# Nanobody substitutions against flagellar FliJ

Target, the FliJ protein from Bacillota: MKFKFRLEKVLRVRRLEEDQTRHRLLHRQQELREAEEHLQSLQVQRQDVVAFGHSQPDVQLRAAMYKYLERLDGRIDRQRQVVSDRQEKLAQAKAQWLAARQRREVLENLREKRYDEYRLEQQRAEQKSLDEMGSRVRA

Starting nanobody: QVQLQESGGGLVQAGGSLRLSCAASGNIDSIRYMGWYRQAPGKEREFVAAIFLSGFALYADSVKGRFTISRDNAKNTVYLQMNSLKPEDTAVYYCASDLSDYWGQGTQVTVSS

Folding the sequences together gives this model.
Amino acid sequence: MKFKFRLEKVLRVRRLEEDQTRHRLLHRQQELREAEEHLQSLQVQRQDVVAFGHSQPDVQLRAAMYKYLERLDGRIDRQRQVVSDRQEKLAQAKAQWLAARQRREVLENLREKRYDEYRLEQQRAEQKSLDEMGSRVRA
Amino acid sequence: QVQLQESGGGLVQAGGSLRLSCAASGNIDSIRYMGWYRQAPGKEREFVAAIFLSGFALYADSVKGRFTISRDNAKNTVYLQMNSLKPEDTAVYYCASDLSDYWGQGTQVTVSS
Repeated sequence: MKFKFRLEKVLRVRRLEEDQTRHRLLHRQQELREAEEHLQSLQVQRQDVVAFGHSQPDVQLRAAMYKYLERLDGRIDRQRQVVSDRQEKLAQAKAQWLAARQRREVLENLREKRYDEYRLEQQRAEQKSLDEMGSRVRA
Repeated sequence: QVQLQESGGGLVQAGGSLRLSCAASGNIDSIRYMGWYRQAPGKEREFVAAIFLSGFALYADSVKGRFTISRDNAKNTVYLQMNSLKPEDTAVYYCASDLSDYWGQGTQVTVSS
């Protein structure tokens, strides 16, 4: 009288695959956030140095500042590439997770259908048993 | 409103060292850089060194190679390590920030020959 689903082991694998891809997706999201925060911090650093330089008349000090800004701009350009790379990896991880979810959902829906069929069959069997008990009493 | 407190000044012989400190308090969340200026008797205030939140530091040519500015973000304190001191470094040293309405009280540094 127990419900048994013929593809239960396959469904278990599909749930694990979805869980693995979900964790990879979350990891890629965090990597992107961290890369974006780093880019923003470099941009704020650039703004601060520029603002300081406007208040300083010393030519040699401004020259040192501009040399630093040139190096900082190189770091900003490199960090923009890191952000772009993380965006691509996030898109790939999202696609993998959506595919794994769809594969799991197909089997979840099938399992639900089989369970509903099982429940209907149990209700029919119970009603038939009650009908047979009533017939014996008449007899 | 930011409050700055300098310390560490004193009398030292030429070639000696001193370390100045500047502690910031109050509305410090928006400070983006801090620095040191100095004023010798009869002279205009001059820039000595500045340090940004990033750790980037700038120095006046007259002190480059001898002075080092650093910061401790946890203590909101900036330090000026002054090595190879010369009589020409004798001045009142002032701490300042990008919220430049405030100078500290100043700390006297005297370098004897």

Numbering is sequential along each chain, with no antibody scheme applied. The site was a mostly helical stretch of FliJ from Val44 to Arg71, broken by a short loop. At the start, the binder's CDR1 paired Arg32 with target Asp48 and set Tyr33 against target Phe52. Its CDR2 residues Phe52, Phe56 and Leu58 covered a patch formed by target Val49, Phe52, Leu61, Ala64 and Tyr68.

All structures and substitution effects were inferred by computation rather than measured. Each substitution was made in the binder, on the running best.

## Tyrosine 33 to glycine

Tyrosine 33 to glycine was predicted to weaken the interaction. It removed a CDR1 ring that had rested on target Phe52, and no reliable pose emerged. The starting design stayed in place.

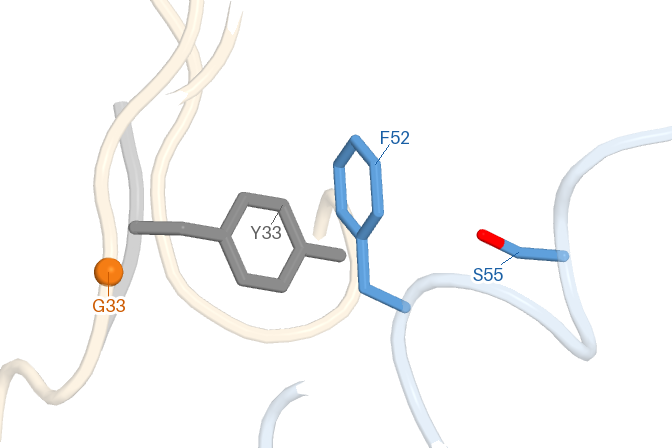
Tyrosine 33 to glycine near target Phe52 and Ser55, with the old side chain gray, the new one orange and target residues blue. Throughout, dashed lines are the polar contacts of just the one model drawn; the description keeps to bonds found in a majority of the models.

## Arginine 32 to leucine, tyrosine 33 to histidine, phenylalanine 52 to leucine

This candidate's predicted binding was poorer than the running best's. It gave up the charge paired with target Asp48 and altered two rings touching target Phe52. The complex could not be placed with confidence, and no single substitution could be blamed.

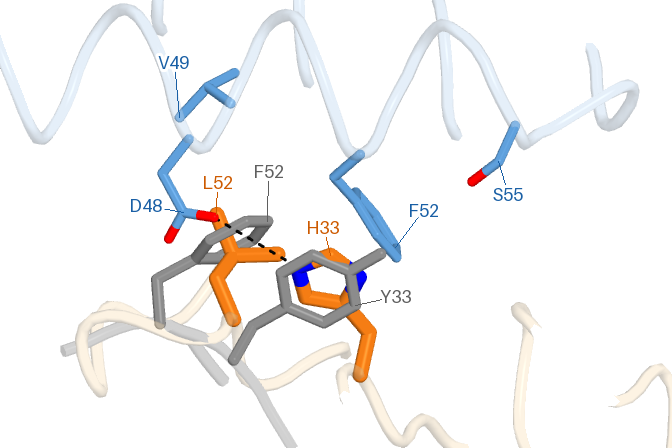
Phenylalanine 52 to leucine and tyrosine 33 to histidine near target Asp48, Val49 and Phe52.

## Phenylalanine 52 to asparagine

Phenylalanine 52 to asparagine disfavored binding in the model, again leaving the pose uncertain. The ring had lain against target Asp48, Val49 and Phe52, and a polar amide probably suited that largely greasy surface poorly.

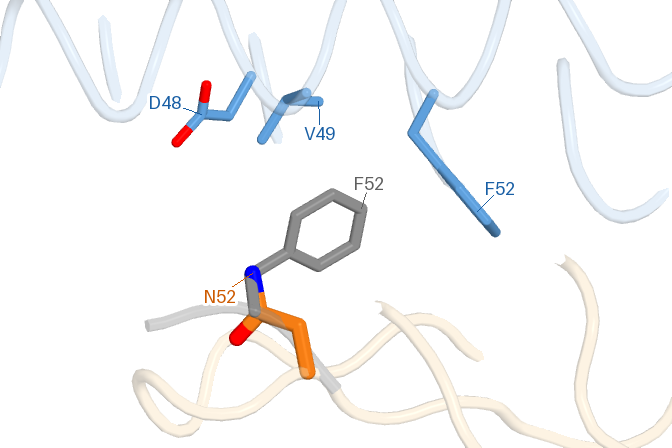
Phenylalanine 52 to asparagine beside target Asp48, Val49 and Phe52.

## Serine 54 to lysine

Serine 54 to lysine roughly tied with the running best in predicted binding and was not kept. This CDR2 residue left target Gln45 for a salt bridge with Asp48. As the pose shifted, binder Arg32 lost its own bridge to Asp48, so one ion pair seemingly replaced another.

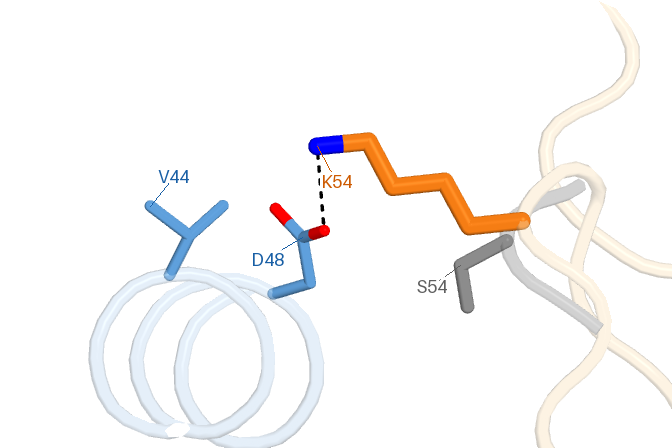
Serine 54 to lysine near target Val44 and Asp48, with the old binder laid onto the new pose.

## Arginine 32 to lysine, phenylalanine 56 to glycine

With this pair, binding was expected to stay about level, so neither was retained. Lys32 had no stable contact, and Gly56 only grazed target Gln45 and Tyr68, where the ring had covered Val49 and Tyr68. The binder moved, bringing its Leu58 onto target Tyr68 and its Asp61 into a salt bridge with target Lys67, which perhaps offset the losses.

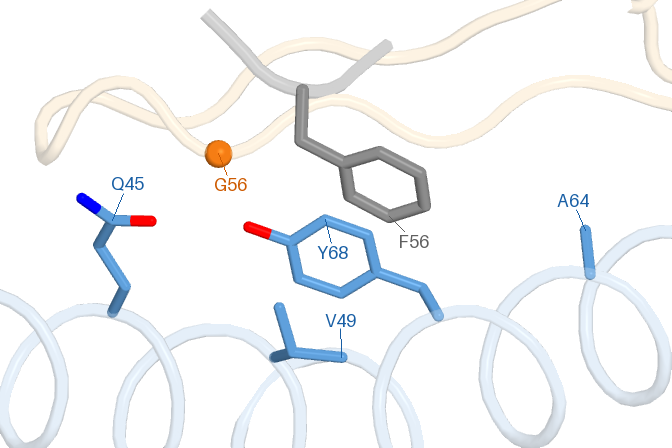
Phenylalanine 56 to glycine near target Gln45, Val49 and Tyr68.

## Serine 54 to glutamate

Serine 54 to glutamate was predicted to leave the interaction essentially alone and was set aside. Glutamate lay against target Gln45 as serine had. With either charge tolerated, this position appeared permissive in the starting design.

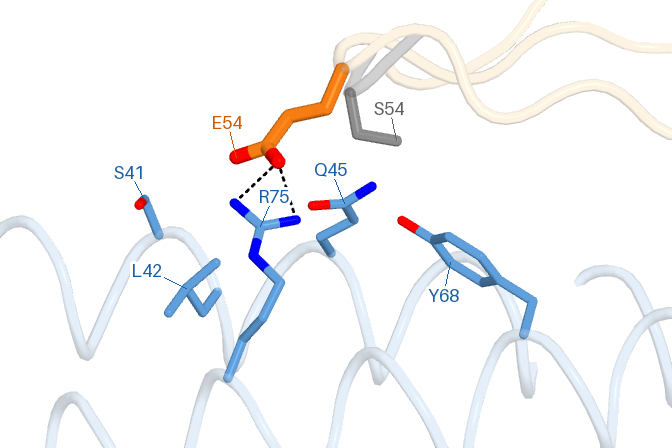
Serine 54 to glutamate near target Leu42, Gln45 and Tyr68.

## Tyrosine 33 to glycine, phenylalanine 56 to glycine

Predicted binding for this pair surpassed the starting design's, making it the running best. The glycines only brushed target Phe52 and Tyr68, but the binder settled differently. Its framework gained hydrogen bonds from Glu46 to target Gln60 and from the Phe47 backbone to target Asp58.

Gly33 had done worse alone, and Gly56 had only tied alongside Lys32. Removing both rings together may have allowed the new seating.

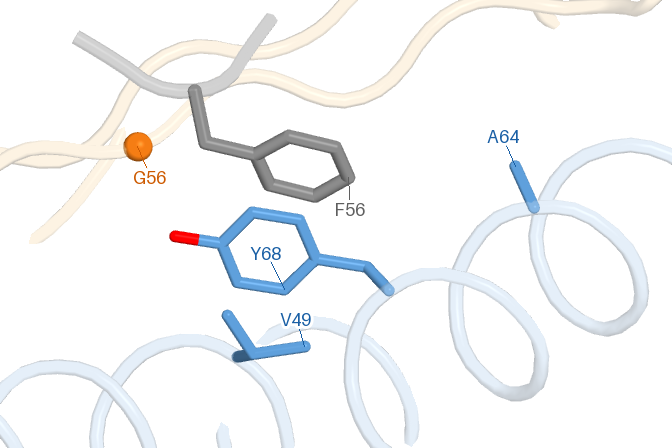
Phenylalanine 56 to glycine near target Val49, Ala64 and Tyr68.

## Methionine 34 to isoleucine

Methionine 34 to isoleucine favored binding in the model and was carried forward. Methionine had made no lasting contact and isoleucine only skimmed target Phe52, while binder Tyr37 lost a hydrogen bond to target Gln56. These contacts did not explain the gain, though a branched side chain might have steadied CDR1.

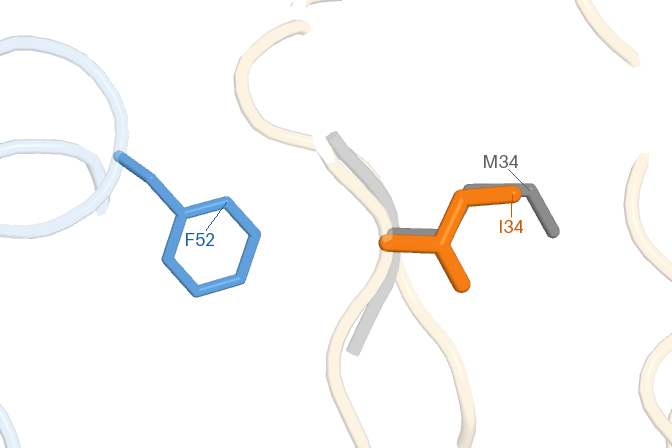
Methionine 34 to isoleucine near target Phe52.

## Tyrosine 59 to methionine, aspartate 98 to tyrosine

This candidate and the running best were about even in predicted binding, so it was dropped. Position 59 stayed at the fringe of target Ala64. In CDR3, Tyr98 added target Ala51 to the Phe52 contact that aspartate already made, without evident net benefit.

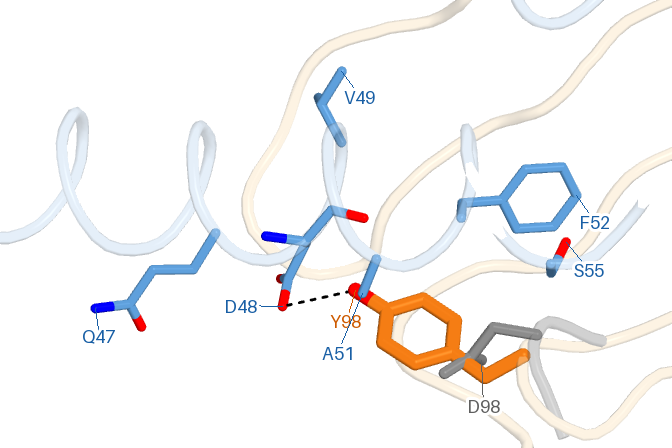
Aspartate 98 to tyrosine near target Ala51, Phe52 and Ser55.

## Glycine 35 to glutamine, leucine 58 to isoleucine, aspartate 98 to leucine

With these three substitutions, binding was expected to fall sharply. Gln35 added bulk near target Phe52 and Gln56, Ile58 lost target Ala64, and Leu98 stayed on target Phe52. Binder Phe47 also lost its backbone bond to target Asp58. Disturbed framework seating was a plausible cause, but the substitutions' roles could not be separated.

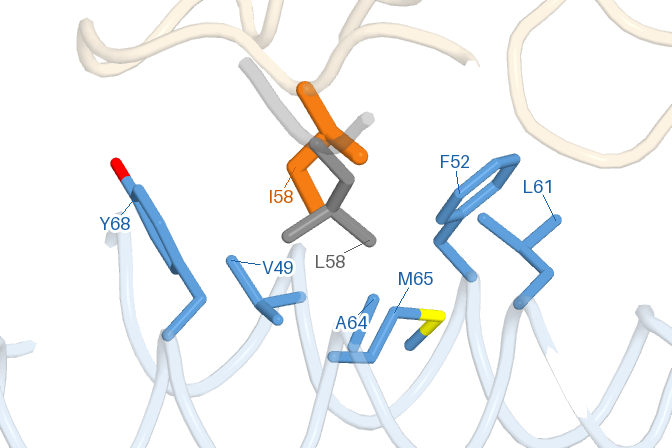
Leucine 58 to isoleucine near target Ala64, Met65 and Tyr68.

## Arginine 32 to lysine

Arginine 32 to lysine, this time alone, was predicted to weaken the interaction. Lysine still touched target Asp48 but lost the salt bridge and the contact with Ala51. In this setting, the shorter side chain apparently held its charge less well against the aspartate.

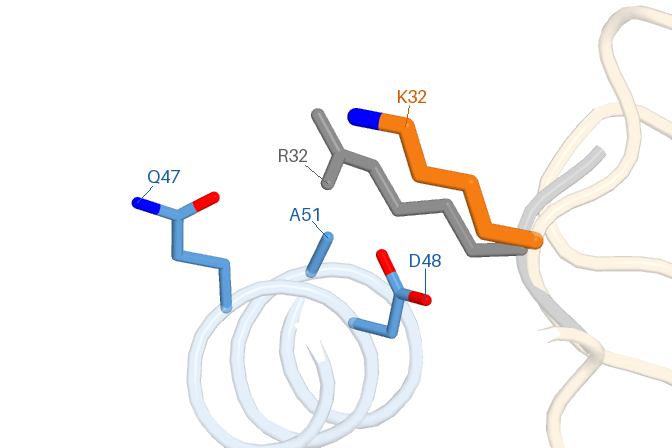
Arginine 32 to lysine beside target Gln47, Asp48 and Ala51.

## Phenylalanine 52 to lysine, serine 54 to alanine, serine 97 to aspartate

Predicted binding fell far below the running best's, and no trustworthy pose was found. The candidate introduced charges at two positions near target Phe52 and removed the hydroxyl of binder Ser54, which by then hydrogen-bonded to target Asp48. Any of these could have contributed.

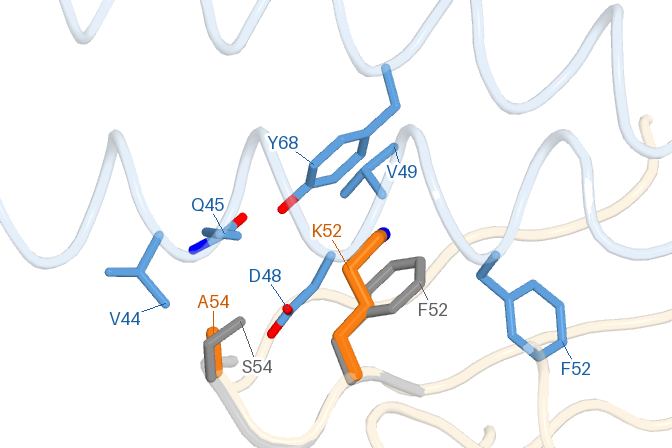
Phenylalanine 52 to lysine and serine 54 to alanine near target Asp48, Val49 and Phe52, with the variant laid onto the earlier design's pose.

## Glycine 56 to leucine

Glycine 56 to leucine strongly disfavored binding in the model and left the binder's placement unresolved. Glycine had sat just off target Gln45 and Tyr68. Although the starting pose had accommodated phenylalanine here, the newer one probably lacked room for a bulky side chain.

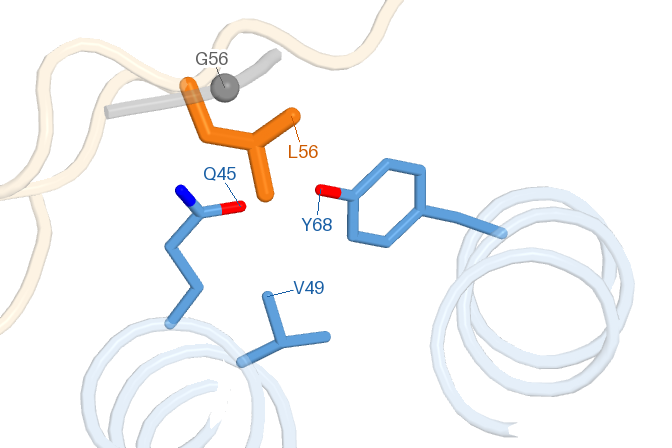
Glycine 56 to leucine near target Gln45, Val49 and Tyr68.

## Glycine 55 to valine

Between glycine 55 to valine and the running best, the latter held a large predicted advantage. The CDR2 backbone lost its hydrogen bond to target Gln45, and new bonds from binder Tyr37 and Ser97 to target Gln56 did not compensate. The turn may have needed a backbone shape that glycine adopts more readily than valine.

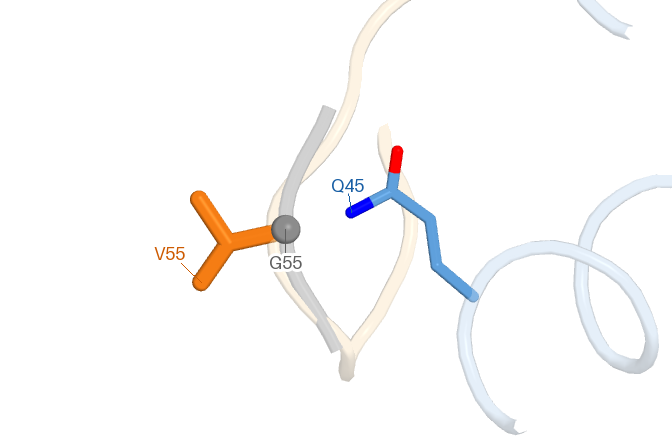
Glycine 55 to valine beside target Gln45.

## Isoleucine 34 to arginine

With isoleucine 34 to arginine, binding was expected to drop steeply. The light touch on target Phe52 vanished, and binder Tyr37 came off target Gln56. This position usually points into a nanobody's core, where a charge could have disrupted packing that methionine and isoleucine both supported.

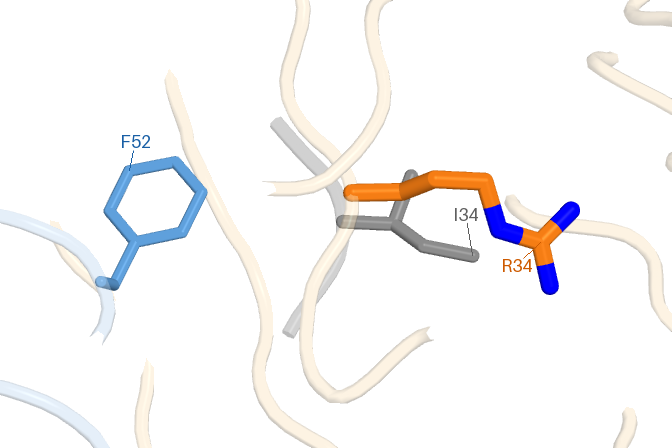
Isoleucine 34 to arginine near target Phe52.

## Arginine 32 to lysine, phenylalanine 52 to valine, alanine 57 to leucine

Together these substitutions were predicted to strengthen the interaction, and all were kept. Lys32 this time preserved both the salt bridge to target Asp48 and the Ala51 contact. Val52 met target Asp48, Val49 and Phe52 as the ring had, while Leu57 lightly touched target Tyr68 and Arg71. A smaller residue at 52 might have brought lysine within reach, but no candidate isolated the source of the gain.

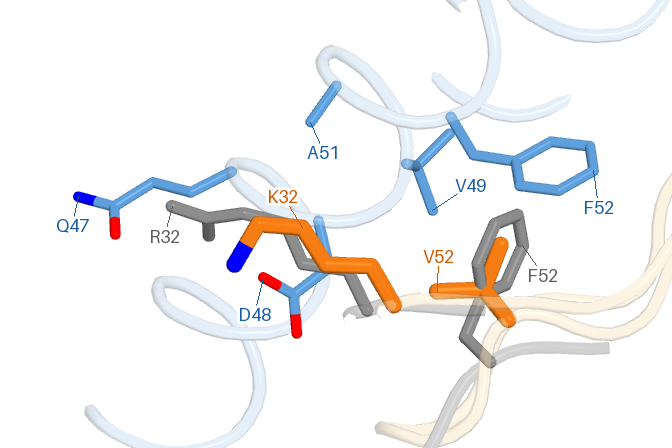
Phenylalanine 52 to valine and arginine 32 to lysine near target Asp48, Val49, Ala51 and Phe52.

## The resulting design

The best design overall: QVQLQESGGGLVQAGGSLRLSCAASGNIDSIKGIGWYRQAPGKEREFVAAIVLSGGLLYADSVKGRFTISRDNAKNTVYLQMNSLKPEDTAVYYCASDLSDYWGQGTQVTVSS

It carried Lys32, Gly33, Ile34, Val52, Gly56 and Leu57. Its predicted binding was far better than the starting design's, although the modelled interface was only moderately certain.

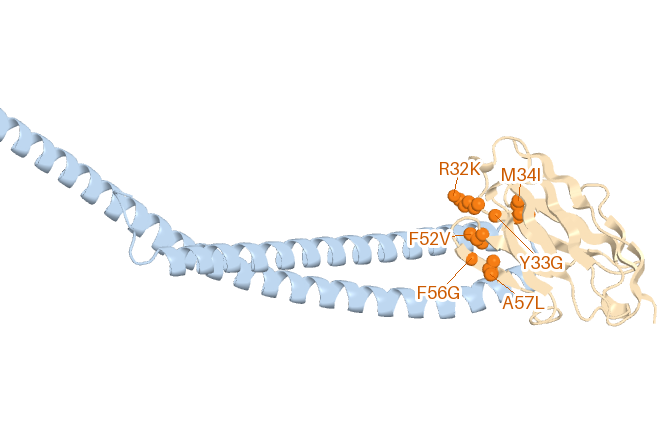
The whole final complex, with the target pale blue, the binder pale orange and side chains that differ from the start as orange spheres.

## What FliJ asks of a binder

The predictions favored nonpolar cover for target Val49 and Phe52, centered on binder position 52 and supported by Ala50, with binder Leu58 lying on target Ala64 and Tyr68. Target Asp48 took a positive partner at binder position 32 and a hydrogen bond from Ser54. Lysine made that salt bridge in only one of the three settings tried.

The binder's framework also carried the modelled interface: Glu46 bonded to target Gln60, the Phe47 backbone to target Asp58, and Asp61 to target Lys67, while Tyr37 and Trp103 rested on target Gln56.

Within the binder, the predictions favored glycines at 33 and 56 as a pair, glycine at 55 and isoleucine at 34. They argued against polar or charged residues at 52, a charge at 34, valine at 55, and renewed bulk at 56 once both rings were gone.